Student: What are we starting from, and how does it sit on the target?

Tutor: The target is a lysophospholipase from Vibrio ishigakensis, possibly just one domain of it, and the binder is an 85-residue minibinder. All structures here, and all judgments of whether binding rises, falls or holds, are computed rather than measured.

Target: MQASYDNYLSETQAWVEKHRVFIGDNHQKELDAVLPFEIKPENPNGKGILLVHGLGDSPYSYTDIAPNLAKQGYLVRVILLPGHGTRAADLGLPELKDWQGVVKHHYELLSKKVDSVWLGGFSTGANLVTELAYQTPEVEGLLLFSPAFMPRDSMAKLSLMRTGL

Starting binder: MKIKIEHIEKVTIEIDGKEREAKVYRVTVEKDGKKIEFEIVQSGDLVFVDLSEFPPPDDEEAVLVIYTDDIEEAVRKILSFLSLS

The predicted pose of the binder on its target:
């Protein structure tokens, strides 16, 4: 795994450019939608947030949310999960531990750059960051988007019910 | 800045397919003559905030989750996350 996020971005771009089966004529637009990215805040608040997309999805899911967090002062990192961004058949190559390892690695890299780290995720990404947070007391908290919970995961879809008692 | 945390009621919530007791608190924050109110839900060592109660820029259904049994710590982290502290 890459020792710096800049190396991660560069190597991931080269890998995706080489291996992606492009759908349309505008290859750069497709790359922009699938590649991991970082947004450095103009006015840092000392915090970072690592965002993890869902199964079969991409960092594009965060293109509206990530800039808003950066405007609030967060160092924002959005990763691309292994087996994503190239072709559909590649989704079956990684094991769950490969995804967990990548999420943990990028948490560790981000934690060296900021005073505290938040984790966020959609669906499968929500499950991955929830599992890491259970193992990592230093994580400040979670931002969960429409989470999908698997039967073996520790988190279920949150619902609020009032009993009046 | 002044922060008031009031226990409002007990509710039942569902986590991982199981019902759990939870407490609802109203948080009132006053800063520079402005007042913001929102509700939080605590169940054991989990504190939840439904972010749909806050103004855009985020229209997504999102939940903030804090792992603590200390409601004051949870409120401080929530306000810090929202850049209100």
């Amino acid at each position: 795994m890459q020792a710096s996020y800049d190396n991660y971005l560069s190597e991931t771009q080269a890998w995706v450019e080489k291996h992606r089966v492009f759908i349309g004529d505008n290859h750069q637009k497709e790359l922009d939608a699938v590649l991991p990215f970082e947004i450095k805040p103009e006015n840092p608040n000392g915090k970072g947030i690592l965002l993890v997309h869902g199964l079969g999805d991409s960092p594009y899911s965060y293109t509206d949310i990530a800039p808003n967090l950066a405007k609030q002062g967060y160092l924002v990192r959005v990763i691309l999960l292994p087996g994503h961004g190239t072709r559909a058949a590649d989704l079956g190559l990684p094991e769950l531990k490969d995804w967990q390892g990548v999420v943990k690695h990028h948490y560790e890299l981000l934690s060296k750059k900021v005073d505290s780290v938040w984790l966020g995720g959609f669906s499968t990404g929500a499950n991955l960051v929830t599992e890491l947070a259970y193992q990592t007391p230093e994580v400040e908290g979670l931002l969960l988007f429409s989470p999908a919970f698997m039967p073996r995961d520790s988190m279920a879809k949150l619902s609020l019910m009032r009993t009046g008692l | 800045m002044k922060i008031k945390i009031e226990h409002i009621e007990k509710v039942t919530i569902e986590i991982d397919g199981k019902e759990r007791e939870a407490k609802v608190y109203r948080v009132t924050v006053e800063k520079d003559g402005k007042k913001i109110e929102f509700e939080i839900v605590q169940s054991g060592d989990l504190v939840f905030v439904d972010l749909s109660e806050f103004p855009p820029p985020d229209d997504e259904e999102a939940v903030l989750v804090i792992y603590t049994d200390d409601i004051e710590e949870a409120v401080r982290k929530i306000l810090s996350f929202l850049s209100l502290s």

The binder's fifth strand runs alongside a target strand, with binder E61, V63 and V65 making backbone hydrogen bonds to target S146, L144 and L142. Binder L64 and I66 rest against target W118. From the binder's helix, K77 forms a salt bridge with target E140, S80 hydrogen-bonds to target K47, and F81 lies against target Y74, W118 and L143. We compare each candidate with the parent, the best design so far.

Student: Would D50→N help or hurt the interaction with the target?

Tutor: It is predicted to help, so this candidate becomes the parent. The mutation removes a negative charge from the binder's fourth strand, and the binder settles differently. Neither side chain keeps a contact with the target, so the contacts don't explain the gain.

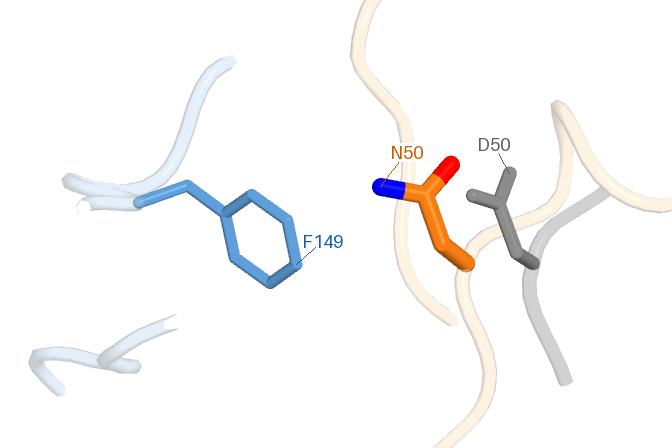
D50→N near target F149, with the old side chain gray, the new one orange and target residues blue. Each close-up shows one of several predicted models, with close polar atoms joined by dashes; the text counts only contacts that most of the models share.

Student: What consequence does E9→Q/E19→T have for binding?

Tutor: Essentially none is predicted, and the parent stays. These positions, in the binder's first and second strands, make no lasting target contact before or after. Binder E60 picks up a hydrogen bond to target S146, without evident benefit.

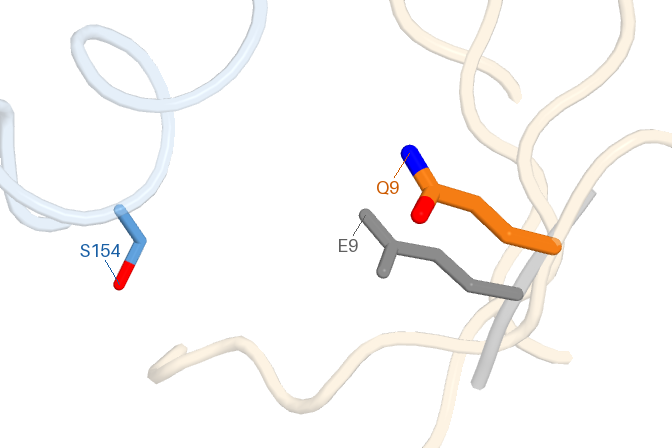
E9→Q with target S154.

Student: What verdict would you give V63→F/S80→Y?

Tutor: Unfavourable; predicted binding goes down, and we drop both. F63 keeps the backbone bond to target L144 and adds contact with P147. Y80 leans against target N45 and K47 but loses the serine's hydrogen bonds to K47. That loss may outweigh the added contacts, though either mutation could be responsible.

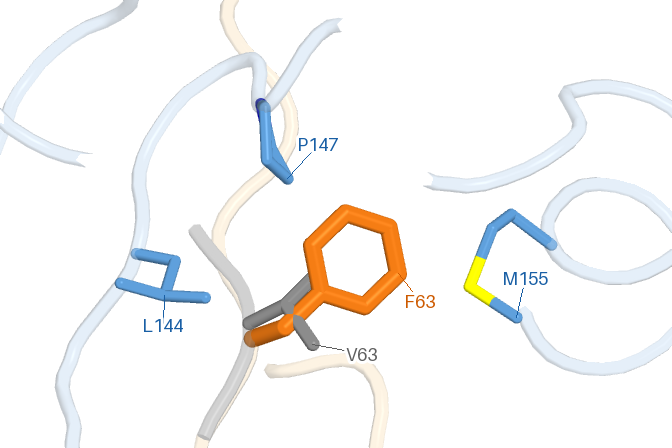
V63→F with target L144, P147 and M155.

Student: What is the expected consequence of I15→L/E61→N?

Tutor: None, so the parent stands. Neither residue at position 15, in the binder's first strand, holds on to the target. The binder moves, but N61 keeps the loop's bond to target S146. That bond joins backbone atoms, which probably explains why the side chain can change.

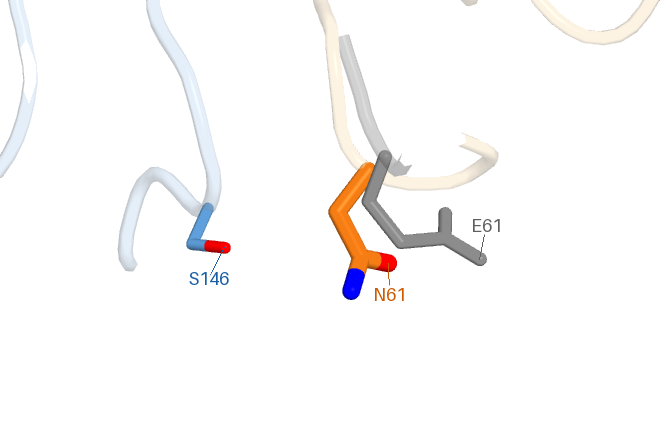
E61→N with target S146.

Student: Is I15→T predicted to be the better binder?

Tutor: No, it is predicted comparable and isn't kept. The binder repositions, and the smaller, polar threonine just grazes target L158, where isoleucine had no stable contact. This position seems to contribute little in this parent.

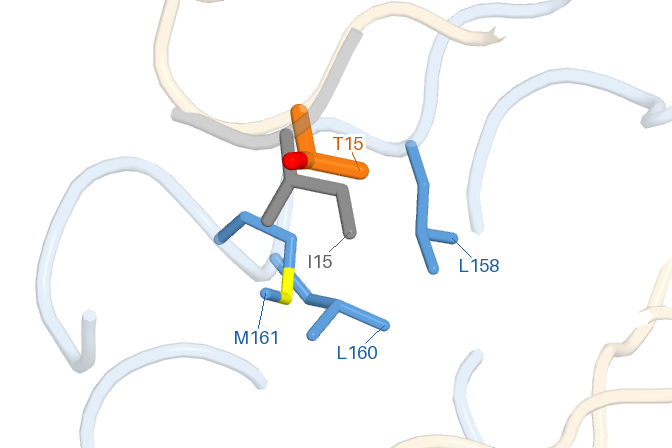
I15→T with target L158, L160 and M161.

Student: Tighter or looser binding after F81→M?

Tutor: Looser, by prediction, so phenylalanine stays. Methionine still reaches target Y74 and W118 from the binder's helix, but loses L143 and the backbone hydrogen bond to Y74. As the binder adjusts, its S80 loses a backbone bond to target K47, while its F48 and S83 find target F149 and Q72. A flexible chain probably fills this hydrophobic site less well than a flat ring.

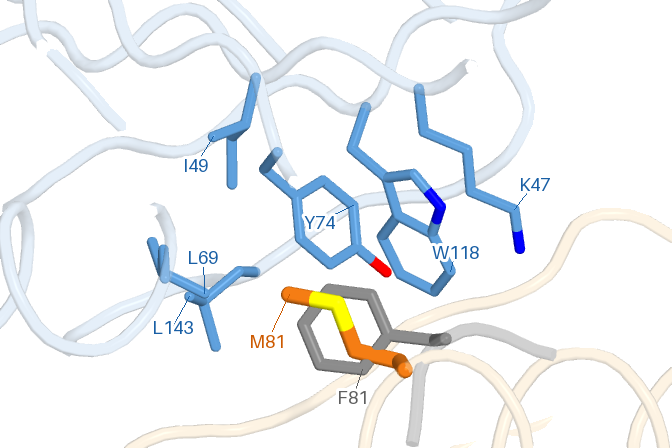
F81→M with target K47, I49, L69, Y74, W118 and L143.

Student: Would F81→H help or hurt?

Tutor: It is predicted to hurt badly, and we discard it. Histidine keeps none of phenylalanine's contacts. The binder rearranges, with its I66, Y67 and K77 leaving target W118, L142 and E140, and its I15 and D16 meeting target N127. A ring alone seems insufficient; this one is probably too polar for the site.

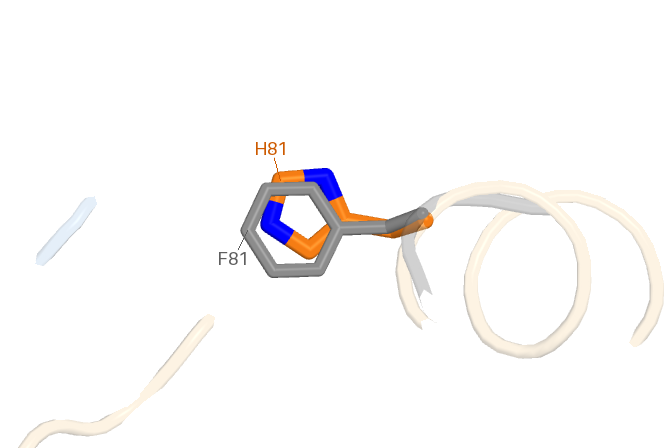
F81→H, with the old binder laid onto the new pose and no target residue close enough to draw.

Student: What does S83→N do to binding?

Tutor: Binding is predicted to strengthen, making this the new parent. Serine, in the loop after the binder's helix, only brushes target Q72. With some movement of the binder, asparagine hydrogen-bonds to target N45, K47 and the backbone of Q72. Its amide reaches farther and can both donate and accept hydrogen bonds, which likely suits this polar rim.

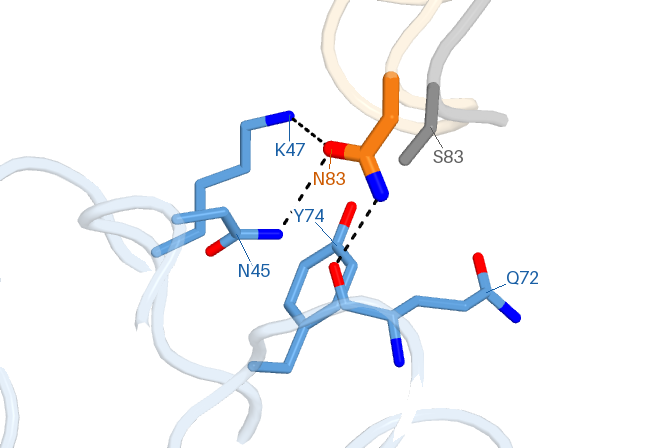
S83→N with target N45, K47, Q72 and Y74.

Student: What is your verdict on F48→R/F81→Y?

Tutor: Unfavourable; computed binding falls, and neither is kept. In the binder's fourth strand, R48 meets target M150, whereas F48 has no persistent contact in this parent. Y81 retains phenylalanine's contacts with target Y74, W118 and L143, although the binder moves. Burying a hydroxyl or adding a charge beside methionine could be costly, but the contacts don't single out a cause.

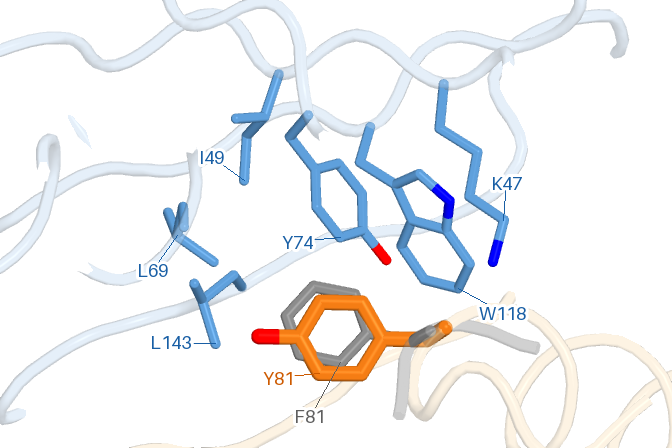
F81→Y with target K47, I49, L69, Y74, W118 and L143.

Student: How would you sum up the predicted effect of F81→N?

Tutor: A steep decline, so the parent remains. Asparagine loses phenylalanine's whole hold on the target. Binder L64, I66 and Y67 come away from target L143, W118 and L142, while binder I15 ends up against target N127, T130 and E131. As with histidine, a polar residue here appears to unseat the neighbouring interface too.

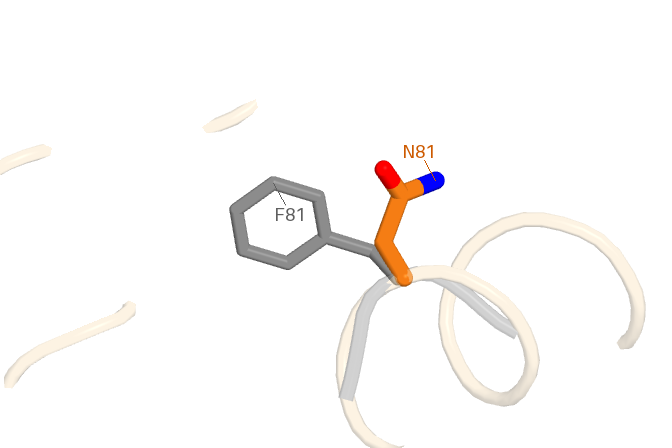
F81→N, with the old binder laid onto the new pose and no target residue near enough to show.

Student: Is V63→I/S80→V predicted to bind better?

Tutor: No, far worse, and we leave it behind. I63 keeps the backbone bond to target L144 but trades M150 for M155. V80 keeps its backbone bond to target K47 and rests against it, but has no hydroxyl for serine's side-chain bond. The binder moves, and its V65 loses target L142. Both candidates that enlarge position 63 also remove the hydroxyl at 80, so we can't separate the effects.

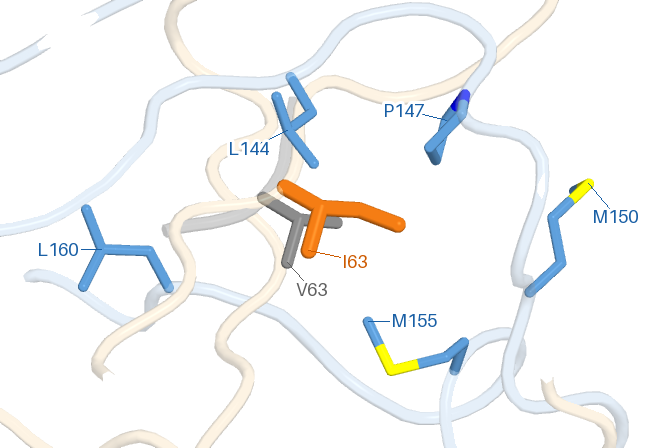
V63→I with target L144, P147, M150, M155 and L160.

Student: Tighter or looser after V41→Y/E61→Y?

Tutor: Neither, really, in the prediction, so we keep the parent. The binder resettles, and Y41 reaches target P151 from the third strand, where valine made no steady contact. Y61 only skims target L144, F145 and S146, as glutamate does, plus P147. The added bulk seems to find little useful grip.

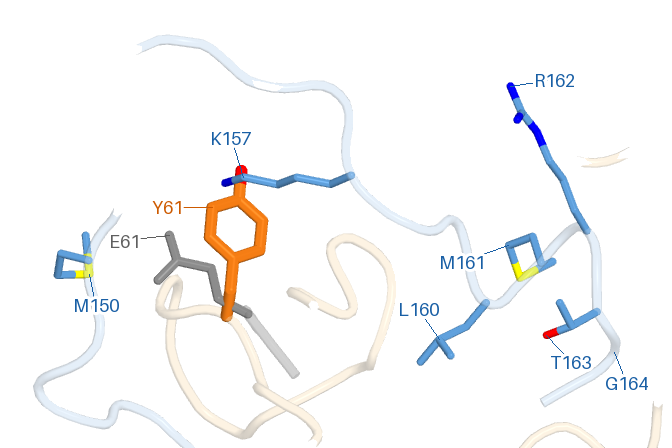
E61→Y with target M150, K157, L160, M161, R162, T163 and G164.

Student: Does P57→L help or hurt?

Tutor: It helps, according to the prediction, and we carry it forward. In this parent the loop proline has no firm target contact, whereas leucine nestles against target I65 and L143. The binder also adjusts so that its P56 meets target N68, its E60 meets F145, and its E61 makes the backbone bond to S146. Leucine plausibly covers exposed hydrophobic surface and helps seat the whole loop.

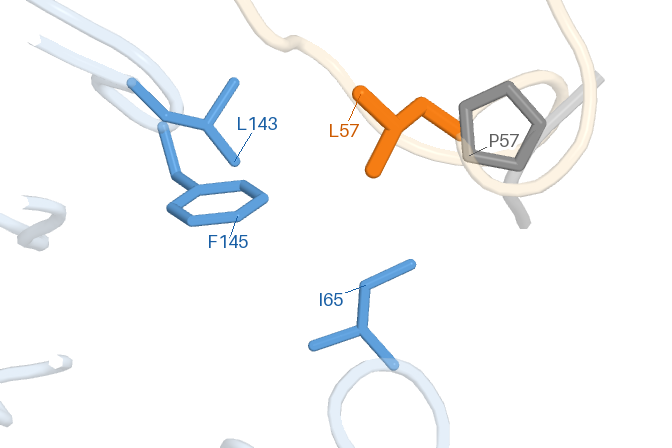
P57→L with target I65, L143 and F145.

Student: What consequence does E60→Y/Y67→L have?

Tutor: Predicted binding becomes stronger, and both enter the parent. The loop glutamate lies against target F145 alone. With the binder slightly differently arranged, Y60 covers target D64, I65 and F145 and hydrogen-bonds to D64 and N68. A ring tipped with a hydroxyl suits such mixed surface, and it removes a negative charge near D64. On the fifth strand, L67 keeps tyrosine's contacts with target A133 and L142 and adds Y134. Either mutation, or both, could account for the gain.

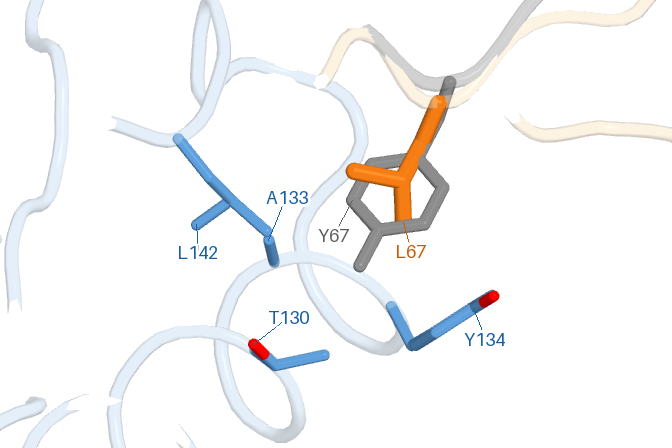
Y67→L with target T130, A133, Y134 and L142.

Student: What verdict does E14→W/E53→W get?

Tutor: Neutral; predicted binding is flat, and neither is adopted. Glutamate 14 of the binder lightly touches target F149 and M150, while W14 makes a backbone bond with M150. W53, in a loop previously clear of the target, just brushes L160. Binder L67 loses target L142. Neither large ring finds a snug site.

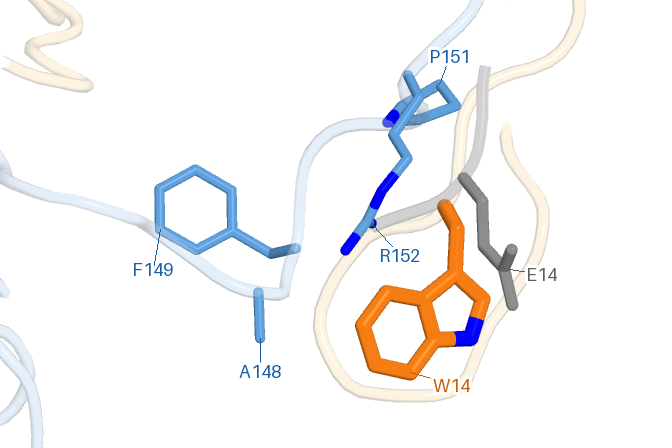
E14→W with target A148, F149, P151 and R152.

Student: And the expected effect of E14→P?

Tutor: None; the parent is unchanged. Proline gives up glutamate's faint contact with target F149 and M150. Since it cannot donate a backbone hydrogen bond either, this part of the binder's first strand probably matters little to the interface.

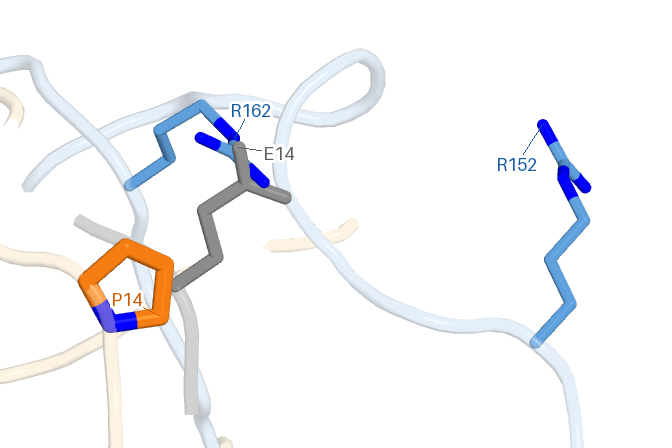
E14→P with target R152 and R162.

Student: Is V49→F predicted to be the better binder?

Tutor: No, about the same, so valine stays. Neither residue engages the target from this spot in the fourth strand. Binder F48 gains target M150 and binder K77 bonds to the backbone of target E140, while binder Y60 loses its bond to target D64. These changes may offset each other.

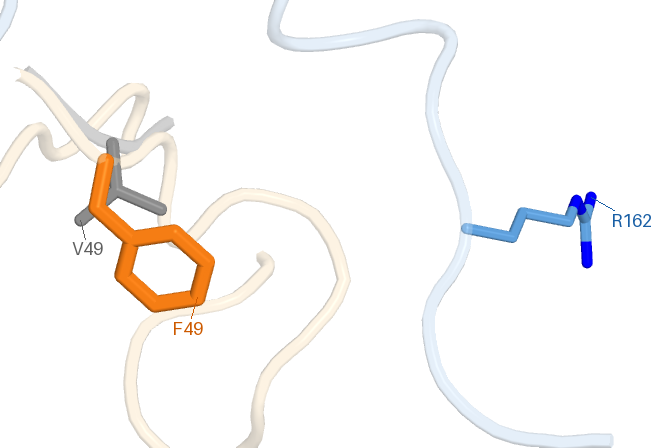
V49→F with target R162.

Student: Which design comes out best overall?

Tutor: The one carrying D50→N/P57→L/E60→Y/Y67→L/S83→N. It is predicted to bind far better than the start, and its modelled interface is confident.

Final binder: MKIKIEHIEKVTIEIDGKEREAKVYRVTVEKDGKKIEFEIVQSGDLVFVNLSEFPPLDDYEAVLVILTDDIEEAVRKILSFLNLS

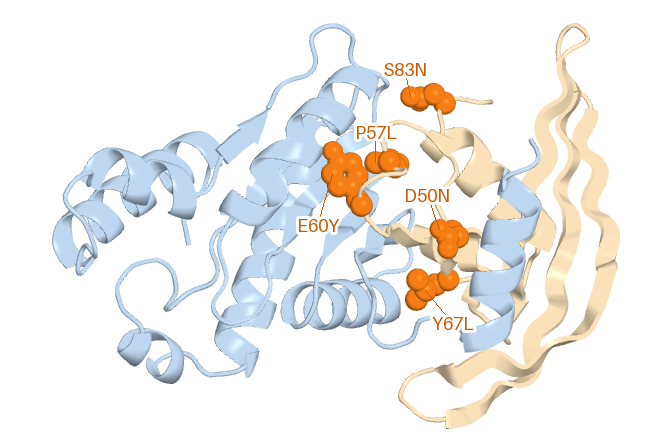
The whole final complex, with the target pale blue, the binder pale orange and side chains that differ from the start as orange spheres.

Student: So what does this target want from a binder?

Tutor: The predictions favor a strand that pairs with target L142, L144 and S146 through the backbone of binder positions 65, 63 and 61. Hydrophobic side chains at binder 62 to 67 cover target W118, A133, Y134 and L142 to F145. Beside them, phenylalanine at binder 81 does best against target Y74, W118 and L143. Methionine there is predicted weaker, and histidine or asparagine far weaker.

On one flank, the predictions favor leucine at binder 57 against target I65, and tyrosine at 60 by target D64 and N68, though that tyrosine is only seen together with leucine at 67. On the other, they favor hydrogen-bonding side chains, S80 and N83, facing target K47, N45 and Q72. Binder N50 is also favored, for no visible reason.

They argue against polar residues at binder 81, and against enlarging 63 while replacing the serine at 80. Adding bulk at peripheral binder positions such as 14, 41, 49 and 53 brings no predicted gain.